# Antibody substitutions at a helix and loop surface of an IclR-ED domain

A surface that mixes aromatic rings, charged groups and exposed backbone poses a demanding chemical problem, because a binder must cover the nonpolar parts without leaving buried polar groups unpaired. Here that surface belonged to an IclR-ED domain-containing protein from Sphingobium, and the binder was an antibody Fv. Each structure and effect described below was computed by prediction, not measured.

Target sequence: MLATRRGAYSHYIYVEPSGLSIPLTMSVGAHVPVTACSTGFAMLSQHSADELWKIVAPLYPPEGRIGNSVAYPRVAALACEARRNGFSYIEAAQFGTAALAAPLCVSNREMDLSVGVAAPIASMRQHRDSIQKIVVKAAETYRRLDA

Starting Fv: VH: DVQLQESGPSLVKPSQTLSLTCSVTGDSDVKIDLSWIRKFPGNRLEYMGFVLLNGGTLYNPSLKSRISITRDTSKNQYYLDLNSVTTEDTATYYCANLFLEYWGQGTLVTVSA VL: DIVLTQSPATLSVTPGNSVSLSCRASQSVENDLHWYQQKSHESPRLLIKYASTLESGIPSRFSGSGSGTDFTLSINSVETEDFGMYFCQQSYASPLTFGGGTKLEIK

Structure prediction before any mutation:
């Protein structure tokens, strides 16, 4: 799956179905808060701590309803972890799925992109190392070709 | 090492503004994102809000527009202002880092006529 | 707001025995649940982060378990310095909230 960021949301622009169980929130055209998905945290990881709040602040009332977003201290921790690891890994227990995503760099640097894989939690845990290597390698290859 | 210390008046009258300072000491270049928490009589803890180094703030809705958290980067100090206090605001007030890992010693503020 | 309900409110124990403290969330907080100890006249001290990760410097007799809505803090072979208040705290949703606490006291 391939996603881009618009404001505080991750927008899925390409999804290659290879399994039977794909959450509706991962369909092409879906938009999900960057604070609620692995593609979102992968894209957030490429921003400084100062920029992080400016990107996600619209998800945190006083004026809005954002029940799906985790609290900002957790967002800061997950973004930092994704930066350190070079990827984000999120399990969505309510859907029985997990996703692993890595950030992409684009030549104009005005757009955030990420690439990832979603699968059932058990499958993801069993093949975690190989999926991680494939996704991270694809992201590194893209960055070299874009340079 | 980073140390946090709350300071301010221990007694405030109803309808006044409660104003506290959190001083951060240790390495002079250490700057943190800071949270305020209070503990009421009876051991109930309430998260009040945070201020980030870039100036971003988020407050507990229970405090509405009564709360203001600010910082002075030149002094490495952080401030809590709570307007229009009542006796229900009597509590021990703590500052801590954003992740609530390091806490100050706390300061008891009593709101009484 | 996410309500964290701790039980029991008070737990009396003889040193050397083991205990378990419960925290129940009003909705899933995944693993974003943390445990604090607060002794008289002290500030809260982080014991367990993210449900089960022991904070550096905390004795291994402390452990945490659970996910979603049901969480447990366990203390194997309680020592006299362990008496005091214990709070759970969630960082899953704003505002951050704490449980009402469990007092651990000598029998």
């Amino acid at each position: 799956m391939l996603a881009t960021r618009r404001g505080a949301y991750s927008h899925y622009i390409y999804v290659e179905p290879s399994g039977l169980s794909i959450p509706l929130t991962m369909s092409v055209g879906a938009h999900v808060p960057v604070t609620a998905c692995s593609t979102g945290f992968a894209m957030l990881s490429q921003h400084s701590a100062d920029e992080l709040w400016k990107i996600v602040a619209p998800l945190y009332p006083p004026e809005g309803r954002i029940g799906n977003s985790v609290a900002y201290p957790r967002v800061a921790a997950l973004a930092c972890e994704a930066r350190r690891n070079g990827f984000s890994y999120i399990e969505a227990a309510q859907f029985g799925t997990a996703a692993l995503a890595a950030p992409l760099c684009v030549s104009n640097r005005e757009m955030d992109l990420s690439v990832g894989v979603a699968a059932p939690i058990a499958s993801m845990r069993q093949h975690r190392d190989s999926i991680q290597k494939i996704v991270v390698k694809a992201a590194e290859t893209y960055r070299r070709l874009d340079a | 090492d980073v140390q946090l210390q709350e300071s301010g008046p221990s007694l405030v009258k109803p309808s006044q503004t409660l104003s506290l300072t959190c001083s951060v000491t240790g390495d002079s270049d250490v700057k943190i994102d800071l949270s305020w928490i209070r503990k009421f009589p009876g051991n109930r803890l309430e998260y009040m809000g945070f201020v980030l180094l870039n100036g971003g703030t988020l407050y507990n809705p229970s405090l509405k527009s009564r709360i203001s958290i600010t910082r002075d980067t030149s002094k490495n100090q952080y401030y809590l202002d709570l307007n229009s206090v009542t006796t229900e605001d009597t509590a021990t007030y703590y500052c801590a880092n954003l992740f609530l890992e390091y806490w100050g010693q706390g300061t008891l503020v009593t709101v009484s006529a | 707001d996410i309500v964290l309900t701790q039980s029991p409110a008070t737990l009396s124990v003889t040193p050397g025995n083991s205990v378990s403290l419960s925290c129940r969330a009003s909705q899933s907080v995944e693993n974003d649940l943390h445990w604090y100890q607060q002794k008289s006249h002290e500030s809260p001290r982080l014991l367990i982060k993210y449900a089960s990760t022991l904070e550096s410097g905390i004795p291994s007799r402390f452990s945490g378990s659970g996910s979603g809505t049901d969480f447990t803090l366990s203390i194997n072979s309680v020592e006299t310095e362990d008496f005091g208040m214990y709070f759970c705290q969630q960082s899953y949703a704003s505002p951050l909230t704490f449980g009402g606490g469990t007092k651990l006291e000598i029998k």

Numbering is sequential along each chain. H: and L: mark the antibody's heavy and light chains, and unprefixed residues belong to the target. Each mutant was made from, and compared with, the best design so far, called the template.

## The heavy-chain face and neighbouring light-chain loops

The first mutant combined H:Phe50Met in CDR-H2 with L:Ser91Leu in CDR-L3. The phenylalanine had packed against Trp53 and Tyr72, while the serine only grazed Ala71 and Arg74. The modelled interface deteriorated sharply, and no reliable pose emerged. Losing a flat ring or crowding a small residue's space could each have been responsible.

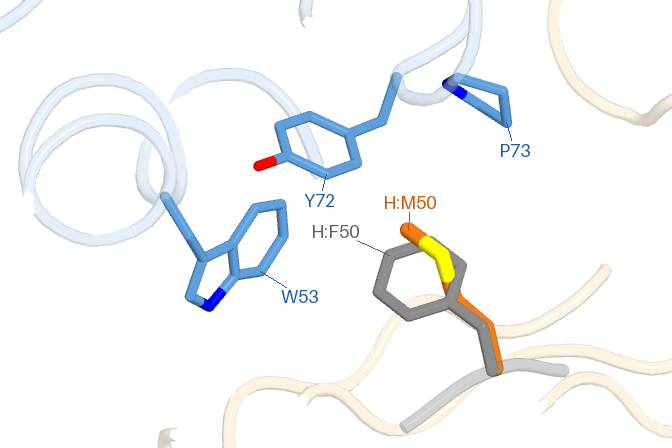
H:Phe50Met beside Trp53, Tyr72 and Pro73, with the old side chain gray, the new one orange and target residues blue. Each close-up shows one of several predicted models, with close polar atoms joined by dashes; the text counts only contacts that most of the models share.

H:Leu52Phe replaced another CDR-H2 residue that rested on Trp53 and Tyr72. This mutant came out far behind in the prediction and could not be placed with confidence. The larger, rigid ring may not have fitted where leucine did.

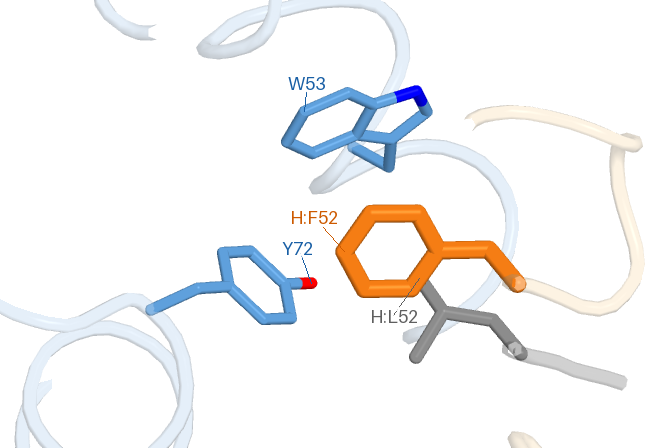
H:Leu52Phe with target Trp53 and Tyr72.

Next, H:Leu98Ile in CDR-H3 was paired with L:Asn31Trp in CDR-L1. The leucine had lain against Tyr72 and Pro73, and the asparagine had scarcely reached Arg74. The pair was predicted to be severely damaging, leaving no dependable pose. Either branching nearer the backbone or the bulk of tryptophan might have disturbed the fit.

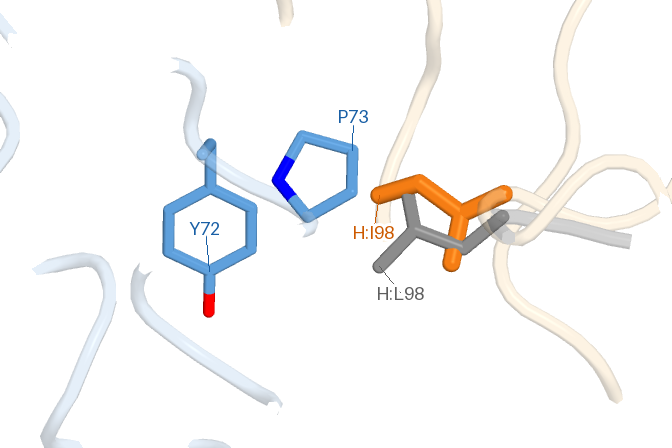
H:Leu98Ile with target Tyr72 and Pro73.

L:Ser94Arg altered a CDR-L3 residue that lightly brushed Tyr60, Ala71 and Tyr72. The modelled interface deteriorated greatly. Without a trustworthy pose, it could only be inferred that arginine's length or positive charge was unsuitable there.

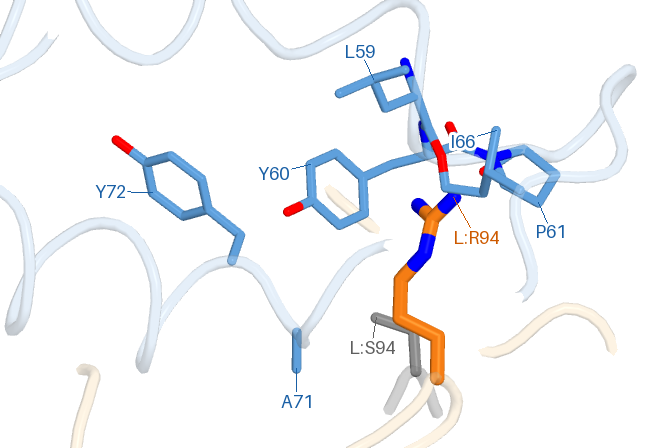
L:Ser94Arg overlaid on the template's pose, with target Tyr60, Ala71, Tyr72 and nearby residues.

H:Asn54Arg in CDR-H2 was tested together with H:Phe99His in CDR-H3. The asparagine had touched Asp50 and hydrogen-bonded to its backbone, and the phenylalanine had covered Pro73 and Ala76. The mutant came out ahead in the prediction and became the template. H:Arg54 lay against Asp50 and formed a salt bridge with it, while H:His99 retained contact with Pro73 alone. Elsewhere, L:Ser94 gained a backbone-to-backbone hydrogen bond with Ser69. Charge pairing was a plausible source of the gain, but neither substitution was tested by itself.

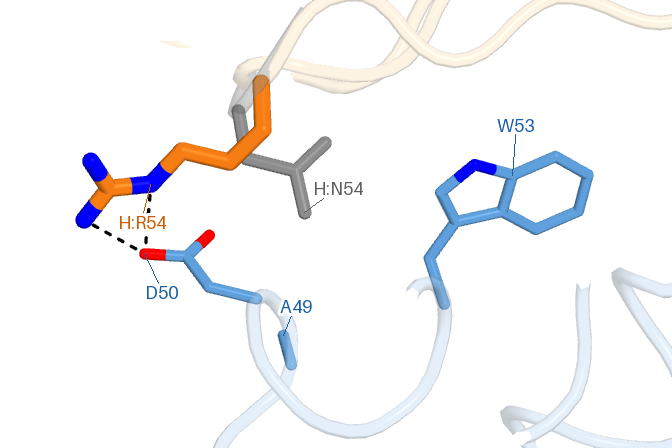
H:Asn54Arg with target Ala49, Asp50 and Trp53.

H:Leu53Ile changed a CDR-H2 residue that had no persistent contact with the target. The substitution was predicted to be damaging. Isoleucine made no steady contact either, and the bond between L:Ser94 and Ser69 disappeared. The local contacts did not explain this, although a shift in loop shape was possible.

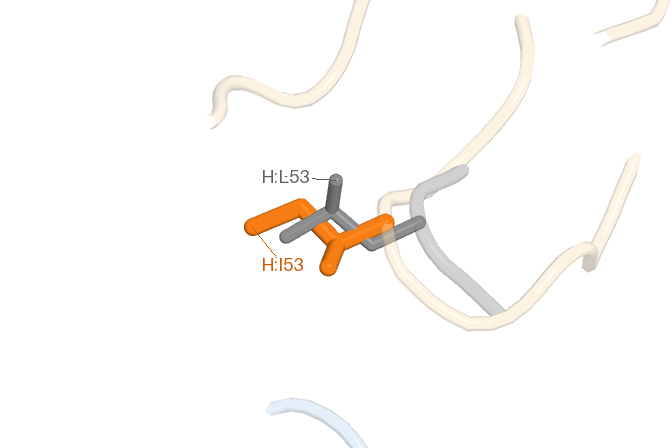
H:Leu53Ile, with no target residue near enough to be drawn.

## CDR-L3 and CDR-H2 around Tyr72

L:Ser94Asp replaced the serine whose backbone now bonded to Ser69. The modelled interface deteriorated. Aspartate packed against Ala71, but the Ser69 bond was lost and no other replaced it. Its short side chain may have brought a carboxylate into the interface without reaching a partner.

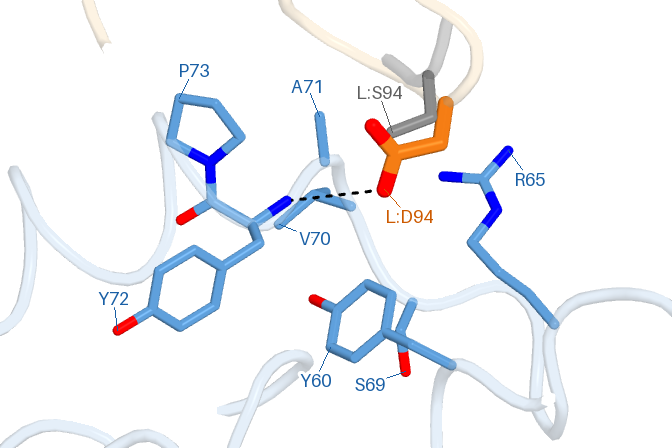
L:Ser94Asp with target Ser69, Ala71, Tyr72 and surrounding residues.

H:Leu52Ile exchanged the leucine on Trp53 and Tyr72 for its isomer. The mutant finished about level in the prediction, so leucine was retained. Isoleucine kept the Trp53 contact but not the one with Tyr72. Taken with the phenylalanine result, obtained on the starting design, this suggested that size mattered more here than the exact branching.

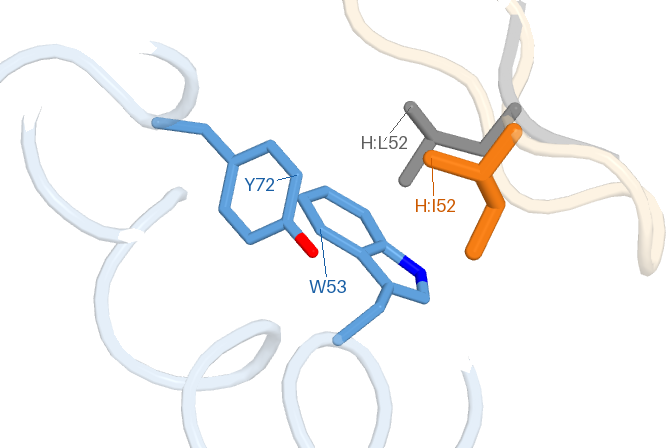
H:Leu52Ile with target Trp53 and Tyr72.

L:Ser94Ile put a hydrophobic side chain on the residue bonded to Ser69. It came out behind in the prediction. Yet the backbone bond survived, and isoleucine packed against Tyr60, Ser69 and Ala71. H:Pro61 also met Ile66, and L:Asp32 gained packing on Arg74. These added contacts did not account for the decline, though a nonpolar group might have covered target backbone that needed a polar partner.

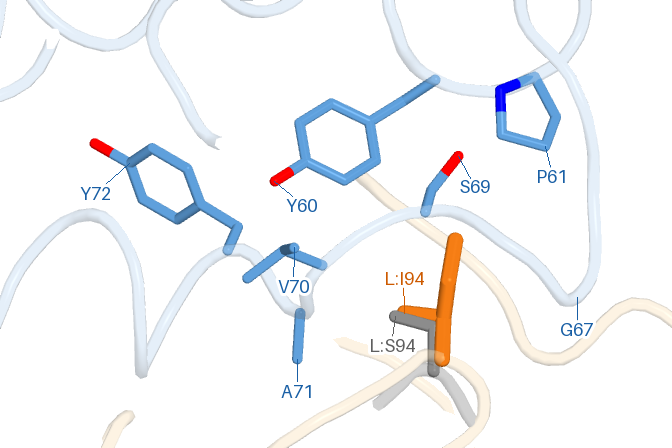
L:Ser94Ile with target Tyr60, Ser69, Ala71 and surrounding residues.

L:Ser94Glu placed a longer acid at the same position, where serine had offered only its backbone bond to Ser69. The modelled interface improved, and this mutant became the template. Glutamate preserved that bond, packed against Tyr60 and Ala71, and hydrogen-bonded through its side chain to the backbone of Tyr72. L:Leu96 also came to rest on Pro73. One methylene more than aspartate probably let the carboxylate reach the backbone amide, a bond that neither isoleucine nor arginine could accept through its side chain.

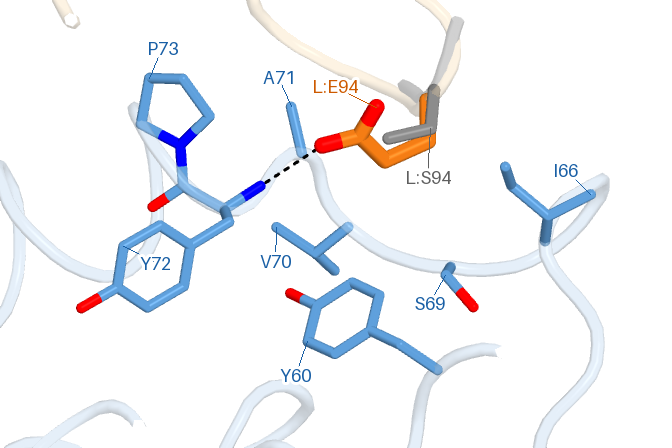
L:Ser94Glu with target Tyr60, Ser69, Ala71, Tyr72 and surrounding residues.

L:Glu94Trp then exchanged this glutamate, with its links to Tyr60, Ser69, Ala71 and Tyr72, for a large aromatic residue. The change was predicted to be highly damaging, and no convincing pose was found. Tryptophan could not stand in for the carboxylate and was probably too bulky as well.

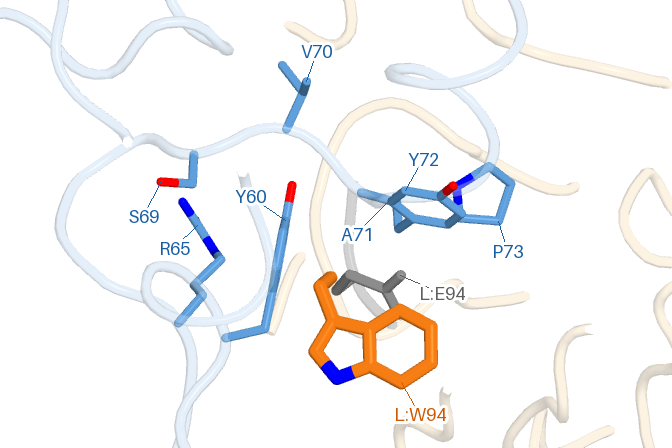
L:Glu94Trp with target Tyr60, Ser69, Ala71, Tyr72 and surrounding residues.

## Flanking positions in CDR-L3 and CDR-H2

L:Ala93Ser added a hydroxyl to a residue that only skimmed Ser69, Val70 and Ala71. It was predicted to be tolerated without clear benefit, and the template stood. The serine hydrogen-bonded to the backbone of Ser69, perhaps gaining no more than it cost to displace water.

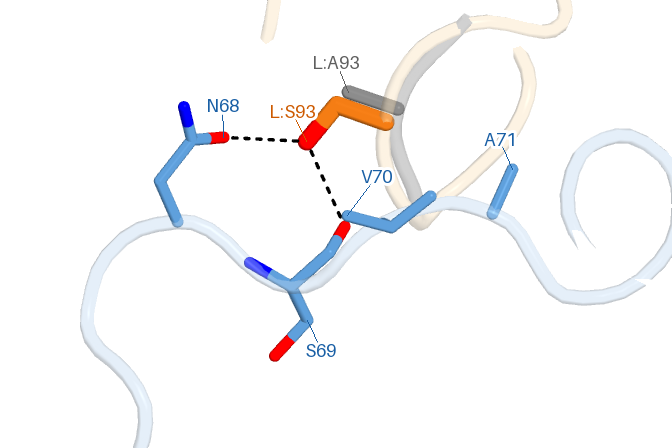
L:Ala93Ser with target Asn68, Ser69, Val70 and Ala71.

H:Thr57Val altered a CDR-H2 residue in marginal contact with Trp53. The modelled interface was essentially unchanged, and threonine was kept. Similarly shaped valine stayed just as peripheral, suggesting that the hydroxyl contributed little.

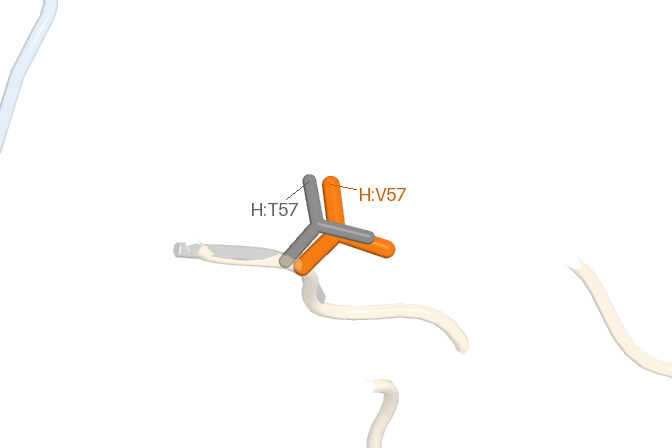
H:Thr57Val, with no target residue close enough to appear.

H:Leu58Ile was combined with L:Tyr92Ala. The leucine had packed against Tyr60, while the tyrosine lay on Arg74 and bonded backbone to backbone with Ala71. The mutant fell behind in the prediction. H:Ile58 touched both Trp53 and Tyr60, but H:Phe50 lost its contact with Trp53. L:Ala92 kept the backbone bond and gave up the packing on Arg74. Removal of the tyrosine ring or rearrangement around Trp53 could each have explained the decline.

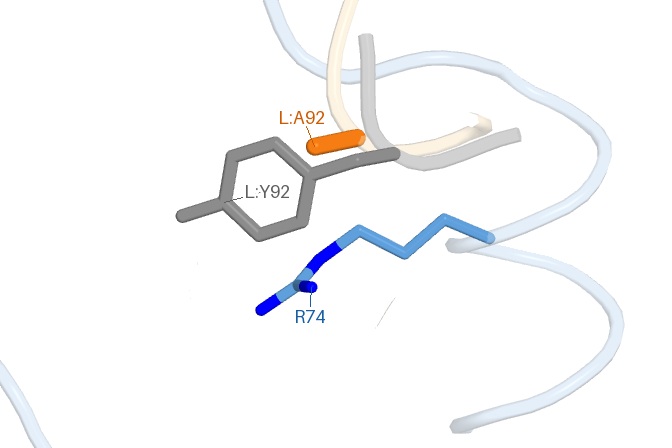
L:Tyr92Ala with target Arg74.

## The assembled interface

The best design carried H:Asn54Arg, H:Phe99His and L:Ser94Glu. It came out far ahead of the starting Fv in the prediction, although its modelled interface was only moderately confident.

Final Fv: VH: DVQLQESGPSLVKPSQTLSLTCSVTGDSDVKIDLSWIRKFPGNRLEYMGFVLLRGGTLYNPSLKSRISITRDTSKNQYYLDLNSVTTEDTATYYCANLHLEYWGQGTLVTVSA VL: DIVLTQSPATLSVTPGNSVSLSCRASQSVENDLHWYQQKSHESPRLLIKYASTLESGIPSRFSGSGSGTDFTLSINSVETEDFGMYFCQQSYAEPLTFGGGTKLEIK

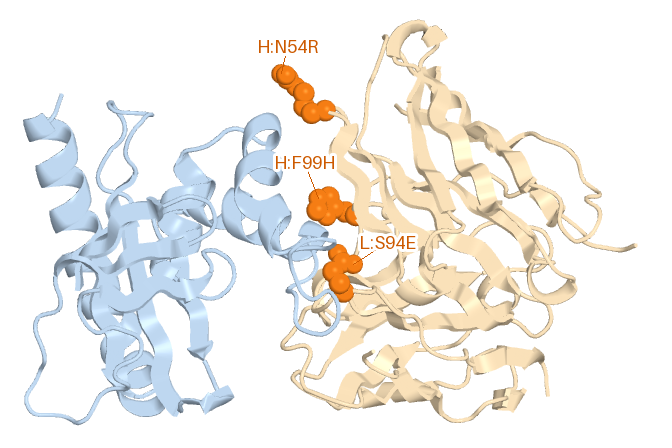
The whole final complex, with the target pale blue, the binder pale orange and side chains differing from the start as orange spheres.

The predictions favored close nonpolar packing on the target's helices: H:Phe50 and H:Leu52 on Trp53 and Tyr72, H:Leu98 on Tyr72 and Pro73, and H:His99 and L:Leu96 on Pro73. H:Leu58 extended this cover to Tyr60. Opposite charges accompanied the packing, with H:Arg54 pairing with Asp50, and L:Glu30 and L:Asp32 with Arg74. L:Tyr92 also lay against Arg74 while its backbone bonded to Ala71.

The clearest predicted preferences were for a medium-sized aliphatic residue at H:52 and for glutamate at L:94, where the main chain bonded to Ser69 and the side chain reached the Tyr72 backbone. H:57 and L:93 accepted conservative changes. The predictions argued against phenylalanine at H:52, isoleucine at H:53, and a shorter acid, a hydrophobic residue or a bulky or positive side chain at L:94.